The starting design was a 122-residue nanobody (VHH), modelled with its CDR3 lying alongside a strand of the target, a YXWGXW repeat-containing protein from Calditrichota.

Target sequence, possibly a single domain: MKKLSFYIVALIFLSGAFMPARAQIVVKTKPLRPRVVVIKPAQPGSNYVWIAGHWVVKNHRYVWKKGRWVKARPHQKWLNGHWKKNRRGWVWVPGRWMKI

Starting nanobody: EVQLQASGGGFVQPGGSLRLSCAASGSDFDDYDIGWFRQAPGKEREFVSAIIDGGYTISYYADSVKGRFTISRDNSKNTVYLQMNSLRAEDTATYYCAPVEIGAEEDTDPYWGQGTQVTVSS

Predicted structure:
Amino acid sequence: MKKLSFYIVALIFLSGAFMPARAQIVVKTKPLRPRVVVIKPAQPGSNYVWIAGHWVVKNHRYVWKKGRWVKARPHQKWLNGHWKKNRRGWVWVPGRWMKI
Amino acid sequence: EVQLQASGGGFVQPGGSLRLSCAASGSDFDDYDIGWFRQAPGKEREFVSAIIDGGYTISYYADSVKGRFTISRDNSKNTVYLQMNSLRAEDTATYYCAPVEIGAEEDTDPYWGQGTQVTVSS
């Protein structure tokens, strides 16, 4: 009872505290993104933030997801994801909101 | 990946109208945002219009075409349209459509295709 309850509480806290909802894999070469023209139009208004295109993991592969508009969050800015190099290759670091 | 073909160009008198089509083949059209570009002889390719559908649909226009051109999208036909009204001689160019993305990243080198010629002349 105590040992199992401790495991359940620890797993729940660790899962809740350490589980961003994103799978990550390491690849030796960065995948190719779709060939597109990059445009920089005027922002449509202060109520929207562009979430740039990014990678998600499906079936043990990185899959590209196009960007989208989302509502701005007060006192926060969006930081786009990026590739990070380590000793074994590349991993995609997901974007996140940051307080300012 | 998506393959896009522009069509619907032709000869038109000043003040006339023309509708261009950008049709997709071989890929999931809904996964791409689409833009129109044009290149007149001896000039660099320039942005004309884009339609961005990322939860909210927003259309962008170059200043030179605002109020005269309208971009629209029909996903059931895998097609983006450019309705060009009140055409002027300065709109004479080869028109291209291409997949686009808003971002600060460096350009990737897209496939431009052949485009469609629009000639506005008396």
């Amino acid at each position: 009872m105590k040992k199992l309850s401790f495991y359940i509480v620890a797993l729940i806290f660790l899962s809740g505290a350490f589980m961003p909802a994103r799978a990550q894999i390491v690849v030796k070469t960065k995948p190719l993104r779709p060939r597109v023209v990059v445009i920089k139009p005027a922002q449509p208004g202060s109520n929207y933030v562009w979430i740039a295109g990014h990678w998600v993991v499906k079936n043990h592969r990185y899959v590209w997801k196009k960007g989208r508009w989302v509502k701005a969050r007060p006192h926060q800015k969006w930081l786009n994801g990026h590739w990070k190099k380590n000793r074994r290759g590349w991993v995609w670091v997901p974007g996140r909101w940051m307080k300012i | 990946e998506v393959q896009l073909q522009a069509s619907g160009g032709g000869f038109v008198q000043p003040g006339g109208s023309l509708r261009l089509s950008c049709a997709a083949s071989g890929s999931d059209f809904d996964d791409y945002d689409i833009g129109w570009f044009r290149q007149a002889p001896g000039k660099e390719r320039e942005f004309v219009s884009a339609i961005i559908d990322g939860g909210y649909t927003i259309s962008y226009y170059a200043d030179s075409v605002k109020g005269r051109f309208t971009i629209s999208r029909d996903n059931s036909k895998n097609t983006v349209y450019l309705q060009m009204n009140s055409l002027r001689a300065e709109d004479t160019a080869t028109y291209y459509c291409a997949p686009v993305e808003i971002g600060a990243e460096e350009d990737t080198d897209p496939y431009w295709g052949q485009g469609t010629q629009v000639t506005v002349s008396s």

The effects on binding described here, like the structures, were computed and never measured. Numbering is sequential along each chain, not by an antibody scheme.

CDR3 paired with target Val37 and Ile39 through backbone hydrogen bonds, and its Ile102 rested among target Ile39, Pro41, Trp50 and Trp69. Framework Phe37, Phe47 and Trp112 covered the same strand. CDR2 lay against the target's aromatic residues, while Asp33 in CDR1 formed a salt bridge with target Lys66. Each new design was compared with its parent, the best design up to that point.

The first design, Asp53Leu in CDR2 with Thr108Trp in CDR3, ranked worse. In the parent, Asp53 had made a backbone hydrogen bond to target Lys66, and Thr108 had bonded to the backbone of target Val36. Bulky hydrophobic side chains may have suited these polar sites poorly, but the variant could not be placed reliably.

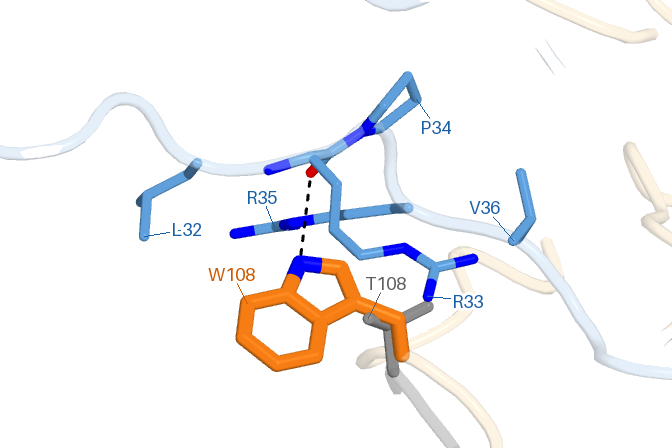
Thr108Trp near target Arg33 to Val36, with the old side chain gray, the new one orange and target residues blue. Each close-up shows one of several predicted models, with close polar atoms joined by dashes; the discussion ignores those that don't recur across predictions.

Tyr32Asn in CDR1 with Glu101Ile in CDR3 was computed to be strongly unfavorable. Tyr32 had only grazed the target, whereas Glu101 had formed a salt bridge with target Arg33 and paired with the strand. Isoleucine cannot supply that charge, which is one possible cause, though no dependable model emerged to test it.

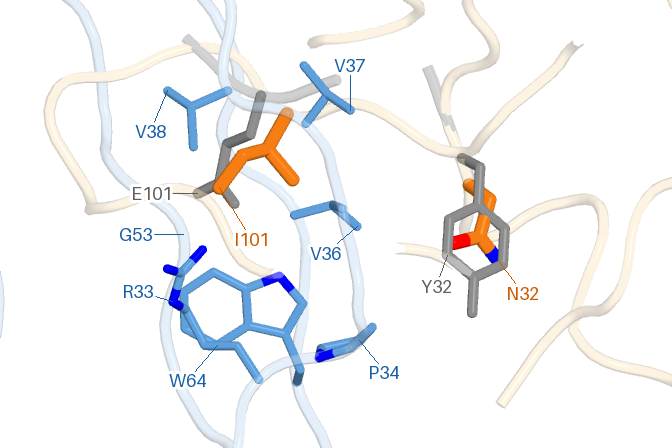
Glu101Ile and Tyr32Asn with target Arg33, Pro34, Val36 and Trp64.

Ile102Phe alone was inferior by the score. The isoleucine had fitted the hydrophobic pocket around target Trp50 and Trp69, with a backbone hydrogen bond to Trp50. Phenylalanine is also hydrophobic but is larger and flat, so shape may have been the difficulty. Its placement remained uncertain.

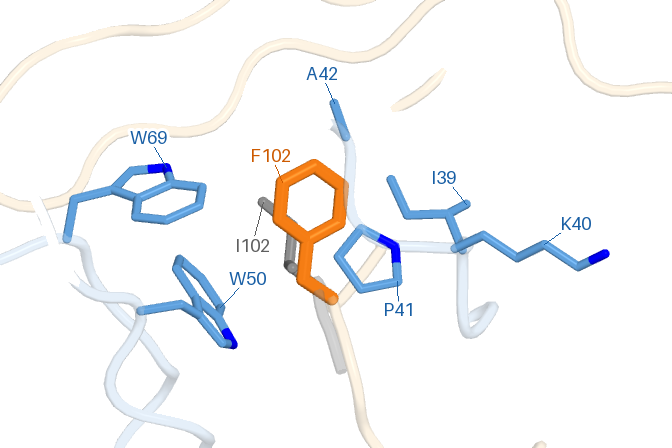
Ile102Phe among target Ile39, Pro41, Trp50 and Trp69.

Ile102Thr ranked far worse, again without a trustworthy pose. Threonine keeps the branching of isoleucine but is shorter and carries a hydroxyl, so it would probably have underfilled the pocket and brought a polar group into nonpolar surroundings.

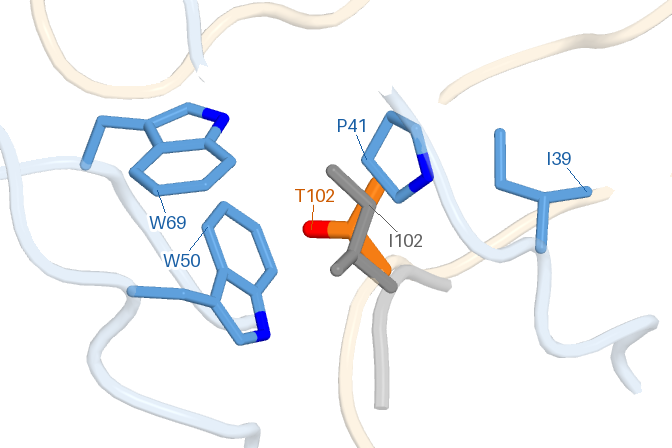
Ile102Thr beside target Ile39, Pro41, Trp50 and Trp69.

The CDR2 pair Asp53Pro and Tyr56Trp was predicted to destabilize the complex greatly. Proline constrains the backbone where Asp53 had bonded to target Lys66, and tryptophan enlarges the ring that had leaned on target Tyr48. The model was too uncertain to show which mattered.

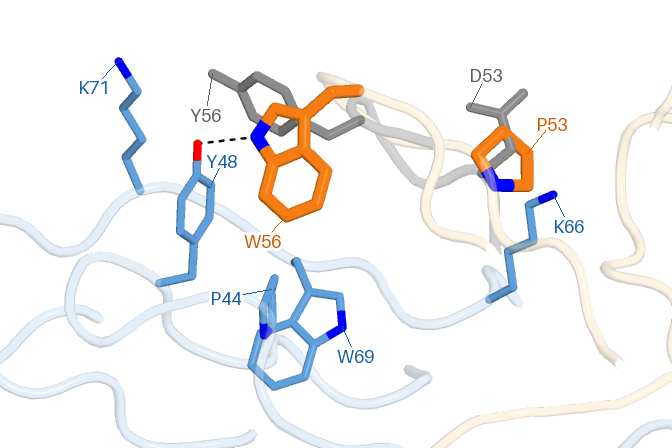
Tyr56Trp and Asp53Pro with target Tyr48, Lys66 and Trp69.

For Asp33Glu in CDR1, with Gly54Asn and Ile58Leu in CDR2, the predicted effect was strongly negative. These lengthened the acid paired with target Lys66, added a side chain where glycine had skirted the target, and shifted the branch that met target Pro44 and Trp69. Even conservative changes can upset a close fit, but the new contacts could not be established.

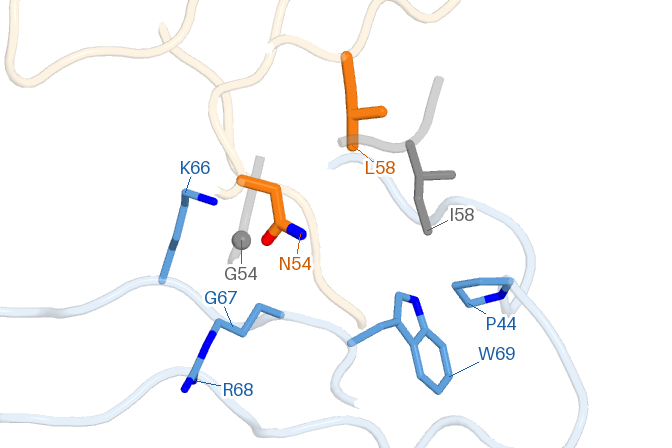
Gly54Asn and Ile58Leu near target Pro44, Lys66, Arg68 and Trp69.

Asp33Ser, combined with Ile52Leu and Gly54Ala in CDR2, was much inferior by the score. Serine removed the charge facing target Lys66, and leucine reshaped the side chain that had touched target Trp50. Gly54 had now been replaced in two unfavorable designs, although neither isolated it or gave a reliable structure.

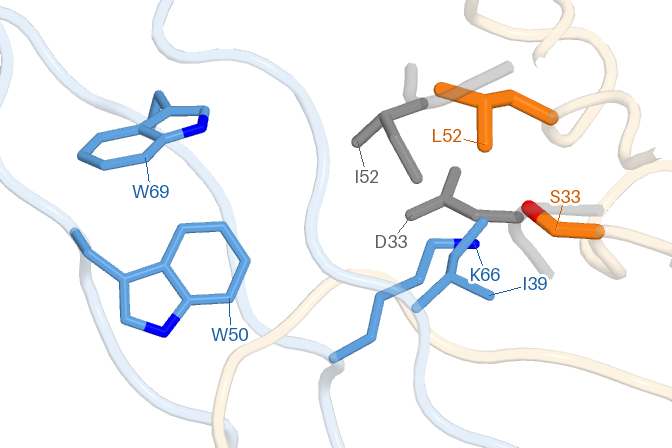
Asp33Ser and Ile52Leu with target Trp50, Lys66 and Trp69.

Asp33His, together with Ala98Ile and Ile102Phe in CDR3, ranked better. His33 stayed against target Lys66 and hydrogen-bonded to the backbone of target Gly67, while the salt bridge to Lys66 passed to binder Asp53. Ile98 made proper contact with target Val37, which alanine had scarcely reached. Phe102 occupied the pocket, gaining target Lys40 but losing Ile39 and the bond to Trp50. Binder Tyr56 also gained backbone pairing with target Trp69.

Since Ile102Phe had been unfavorable alone, the gain plausibly came from the other substitutions or from the combination. All three passed into the new parent.

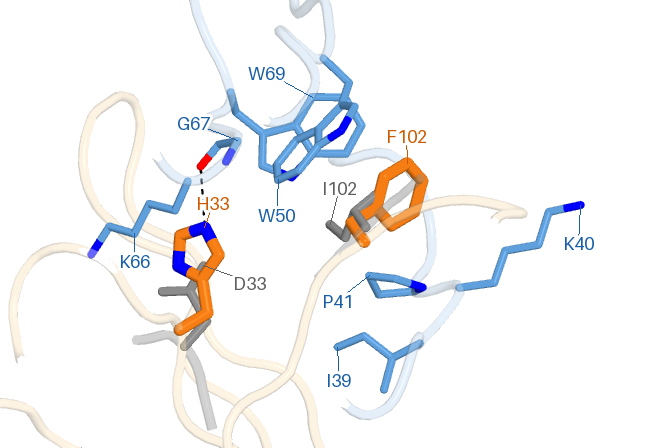
Ile102Phe and Asp33His with target Trp50, Lys66, Gly67 and Trp69.

Tyr56Gly with Glu106Pro, in CDR3, was computed to be highly unfavorable. Glycine removed a ring that had spanned target Pro44, Tyr48 and Trp69, and proline stiffened the backbone where Glu106 had bonded to target Arg33. Either could have been costly, and the binding mode was left unresolved.

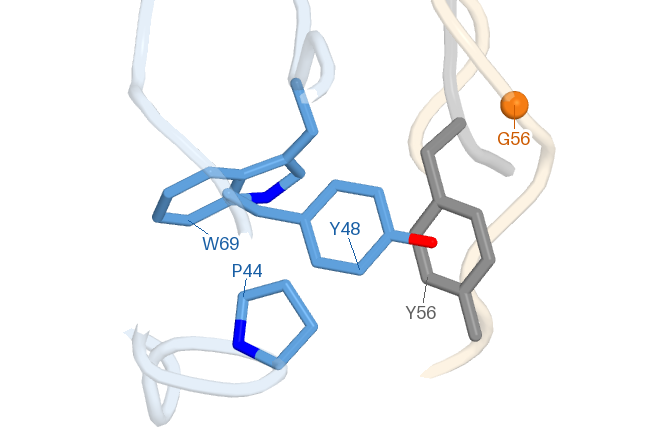
Tyr56Gly, laid onto the parent's pose, near target Pro44, Tyr48 and Trp69.

The CDR3 substitutions Gly103Asn and Asp107Trp were predicted to stabilize the complex. Trp107 lay against target Val38, replacing the aspartate's hydrogen bond to that residue's backbone with a hydrophobic contact. Asn103, like the glycine, made only marginal contact. Elsewhere, binder Tyr32 and Glu101 reached target Trp64 and binder Asp31 paired with the backbone of target Lys66, while binder Glu105 lost its salt bridge to target Arg33. The benefit may therefore have reflected a wider resettling as much as the tryptophan itself. Both substitutions were carried forward.

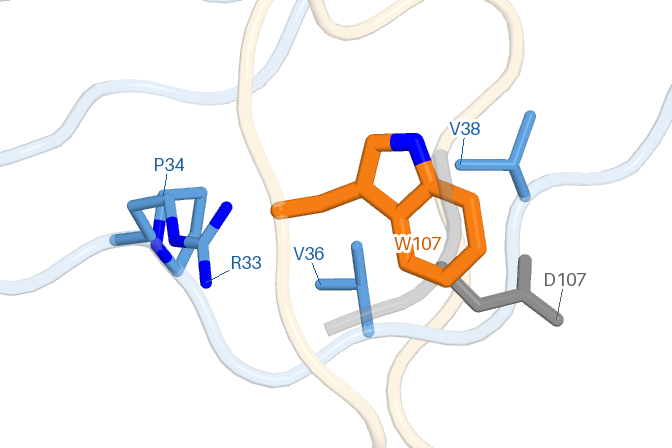
Asp107Trp near target Val36 and Val38, with the old binder laid onto the new pose.

Asp53Gly with Tyr111Phe, at the end of CDR3, ranked far worse. The first removed the acid now paired with target Lys66, and the second took the hydroxyl from a ring lying against target Arg35. Both basic residues may have needed their polar partners, but no credible pose was obtained.

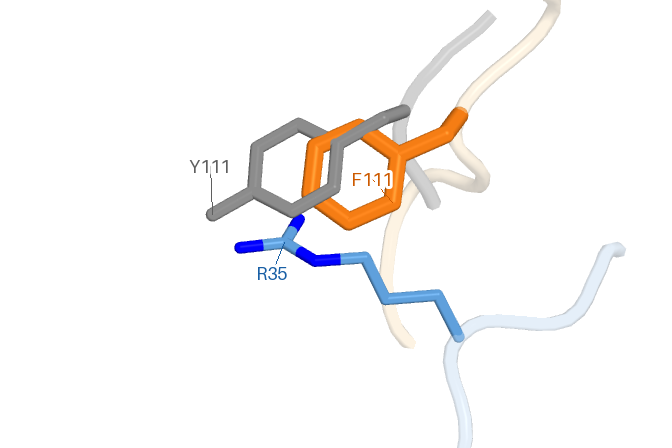
Tyr111Phe beside target Arg35.

The predicted effect of Glu101Val, Asn103Lys and Pro110Ile, all in CDR3, was severely negative. Glu101 had touched target Val36 and Trp64 and bonded to the backbone of target Gly67, while Pro110 had covered target Arg35 to Val37. Lysine also brought positive charge toward an already basic target. With the variant's position uncertain, these possible causes could not be separated.

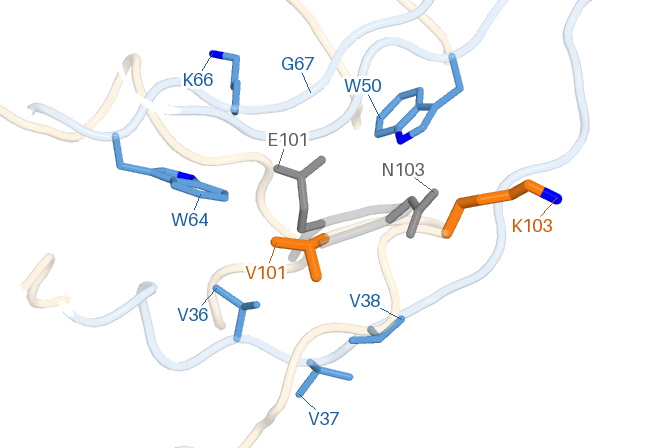
Glu101Val and Asn103Lys with target Val36, Trp50, Trp64 and Gly67.

Tyr56Trp with Tyr111Ile was inferior to the parent by the score. Trp56 retained target Tyr48 and Trp69, including the backbone pairing, but lost Pro44. Ile111 hardly reached target Arg35, on which the tyrosine had rested. The larger ring thus found no new partner, and the shorter side chain probably covered the arginine less well.

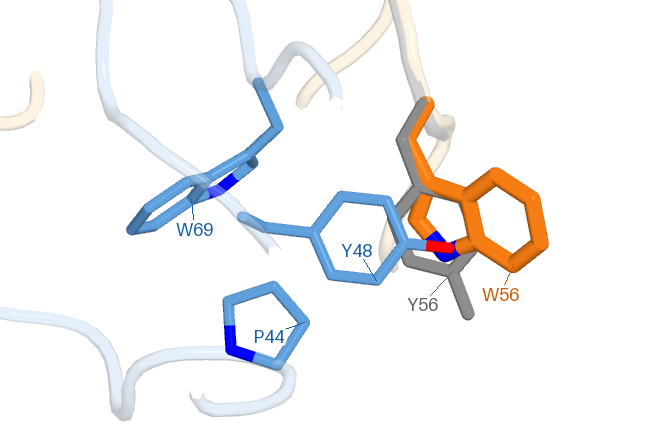
Tyr56Trp with target Pro44, Tyr48 and Trp69.

Ile98Val alone was computed to be unfavorable. Valine still touched target Val37, but contacts further along CDR3 disappeared: Glu106 with target Lys30, Thr108 with the backbone of target Pro34, and Tyr111 with target Arg35. The extra carbon of isoleucine apparently helped hold the loop in place.

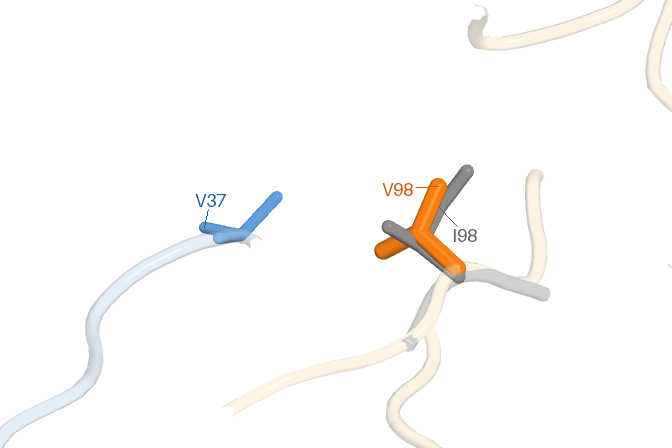
Ile98Val against target Val37.

Tyr32Leu with Pro110Asn was predicted to destabilize the complex markedly. Leu32 met target Pro34 instead of Val36 and Trp64, and Asn110 only brushed the stretch from Arg35 to Val37 that proline had covered. Binder Asp31 lost its backbone pairing with target Lys66, and binder Glu106 lost its salt bridge. The two rings had probably helped seat their loops against these largely nonpolar surfaces.

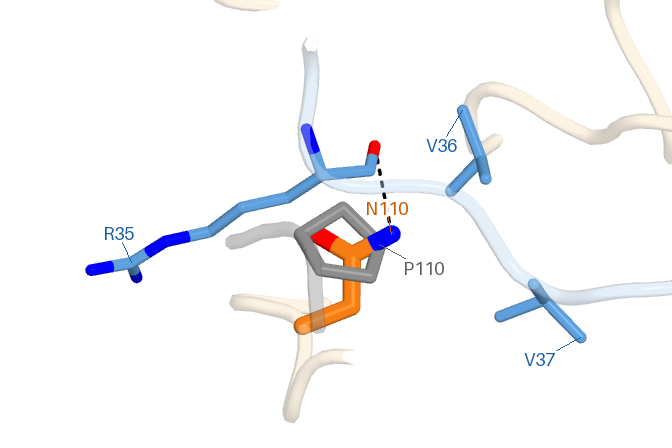
Pro110Asn alongside target Arg35, Val36 and Val37.

The reversion Phe102Ile ranked better and became the parent. Isoleucine gave up target Lys40 but recovered Ile39 and the backbone hydrogen bond to Trp50. Neighboring Asn103 now paired with the backbone of target Ile39, and binder Ile58 gained target Trp69, although framework Tyr60 lost target Ala42. Isoleucine had outranked phenylalanine in two backgrounds, which suggested that its compact shape let the loop sit closer to the strand.

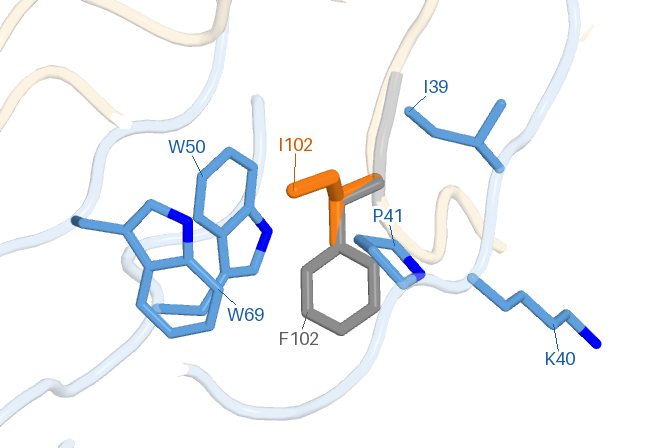
Phe102Ile among target Ile39, Lys40, Pro41, Trp50 and Trp69.

His33Asp with Tyr56Gly was far inferior by the score. It replaced the histidine bonded to target Gly67 and removed a tyrosine that now contacted target Tyr48, Trp69, Val70 and Lys71. Aspartate had been accommodated in the starting design, whereas both designs containing Gly56 fared badly, so the missing ring was the likelier cause. The model was too doubtful to confirm this.

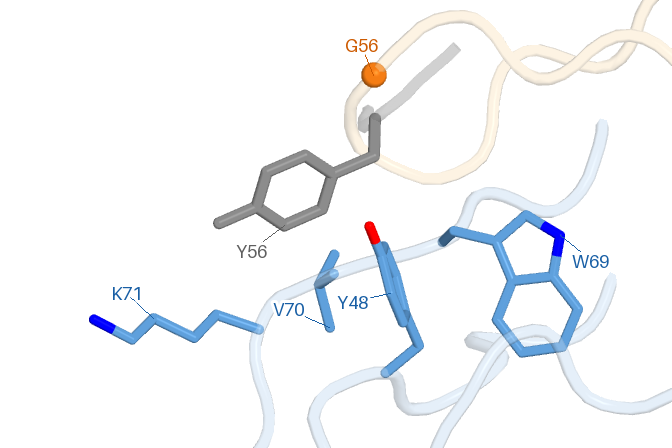
Tyr56Gly, overlaid on the parent's pose, with target Tyr48, Trp69, Val70 and Lys71.

Asp31Thr in CDR1, with Gly55Leu and Tyr56Asn in CDR2, was computed to be very unfavorable. Thr31 lost the salt bridge to target Lys65 and the backbone pairing with Lys66. Leu55 took over the tyrosine's contacts with target Val70 and Lys71 and its backbone pairing with Trp69, leaving Asn56 a hydrogen bond to target Tyr48. That rearrangement evidently did not make up for what was lost.

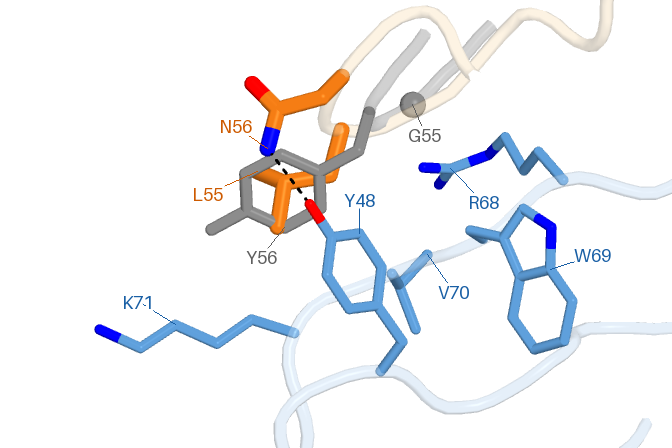
Tyr56Asn and Gly55Leu near target Tyr48, Trp69, Val70 and Lys71.

Gly55Trp, Glu106Trp and Pro110Phe together ranked far worse. Trp55 reached target Val70 and Trp106 reached target Trp64, but the salt bridge from position 106 to target Lys30 was gone. Phe110 kept only target Arg35, losing Val36 and Val37, and binder Asp31 and Tyr32 lost their contacts with target Lys65, Lys66 and Trp64. The added bulk seemed to displace a fit that was already close.

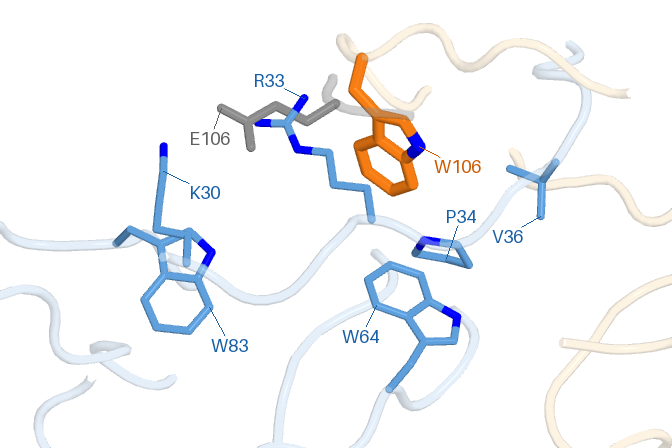
Glu106Trp with target Lys30, Arg33 and Trp64.

The best design overall was the one produced by the Phe102Ile reversion. It differed from the start by Asp33His, Ala98Ile, Gly103Asn and Asp107Trp, ranked far better, and had a confidently predicted interface.

Its sequence: EVQLQASGGGFVQPGGSLRLSCAASGSDFDDYHIGWFRQAPGKEREFVSAIIDGGYTISYYADSVKGRFTISRDNSKNTVYLQMNSLRAEDTATYYCIPVEINAEEWTDPYWGQGTQVTVSS

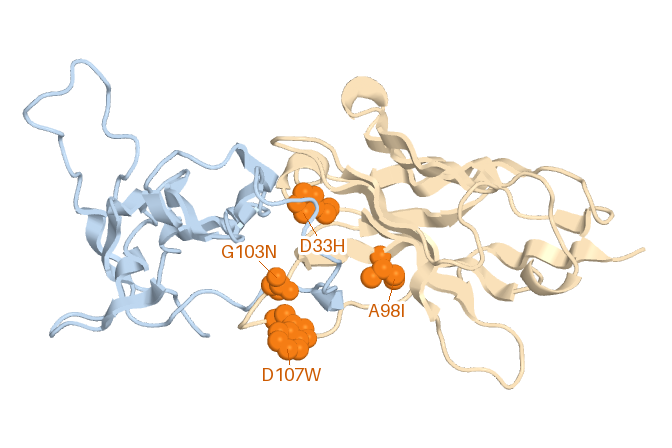
The whole final complex, with the target pale blue, the binder pale orange and the side chains that differ from the start as orange spheres.

Against this target, the predictions favored a CDR3 that paired its backbone with target Val37 and Ile39 and covered that strand with closely fitting hydrophobic side chains. Single substitutions gave the firmest evidence: isoleucine was preferred to phenylalanine or threonine at binder position 102, in the pocket by target Trp50 and Trp69, and to valine at 98, against target Val37. Combined substitutions supported, less directly, Pro110 on the strand, Trp107 on target Val38, Tyr32 and Glu101 by target Trp64, His33 by target Gly67, and Tyr56 across target Tyr48 and Trp69.

Around this core, the favored design met the target's lysines with acids, placing Asp31 at Lys65, Asp53 at Lys66 and Glu106 at Lys30, and laid Tyr111 against target Arg35. The predictions argued against removing those acids, stripping the ring from position 56, replacing Pro110, or adding side chains at Gly54 and Gly55, although each of these was tested only alongside other changes.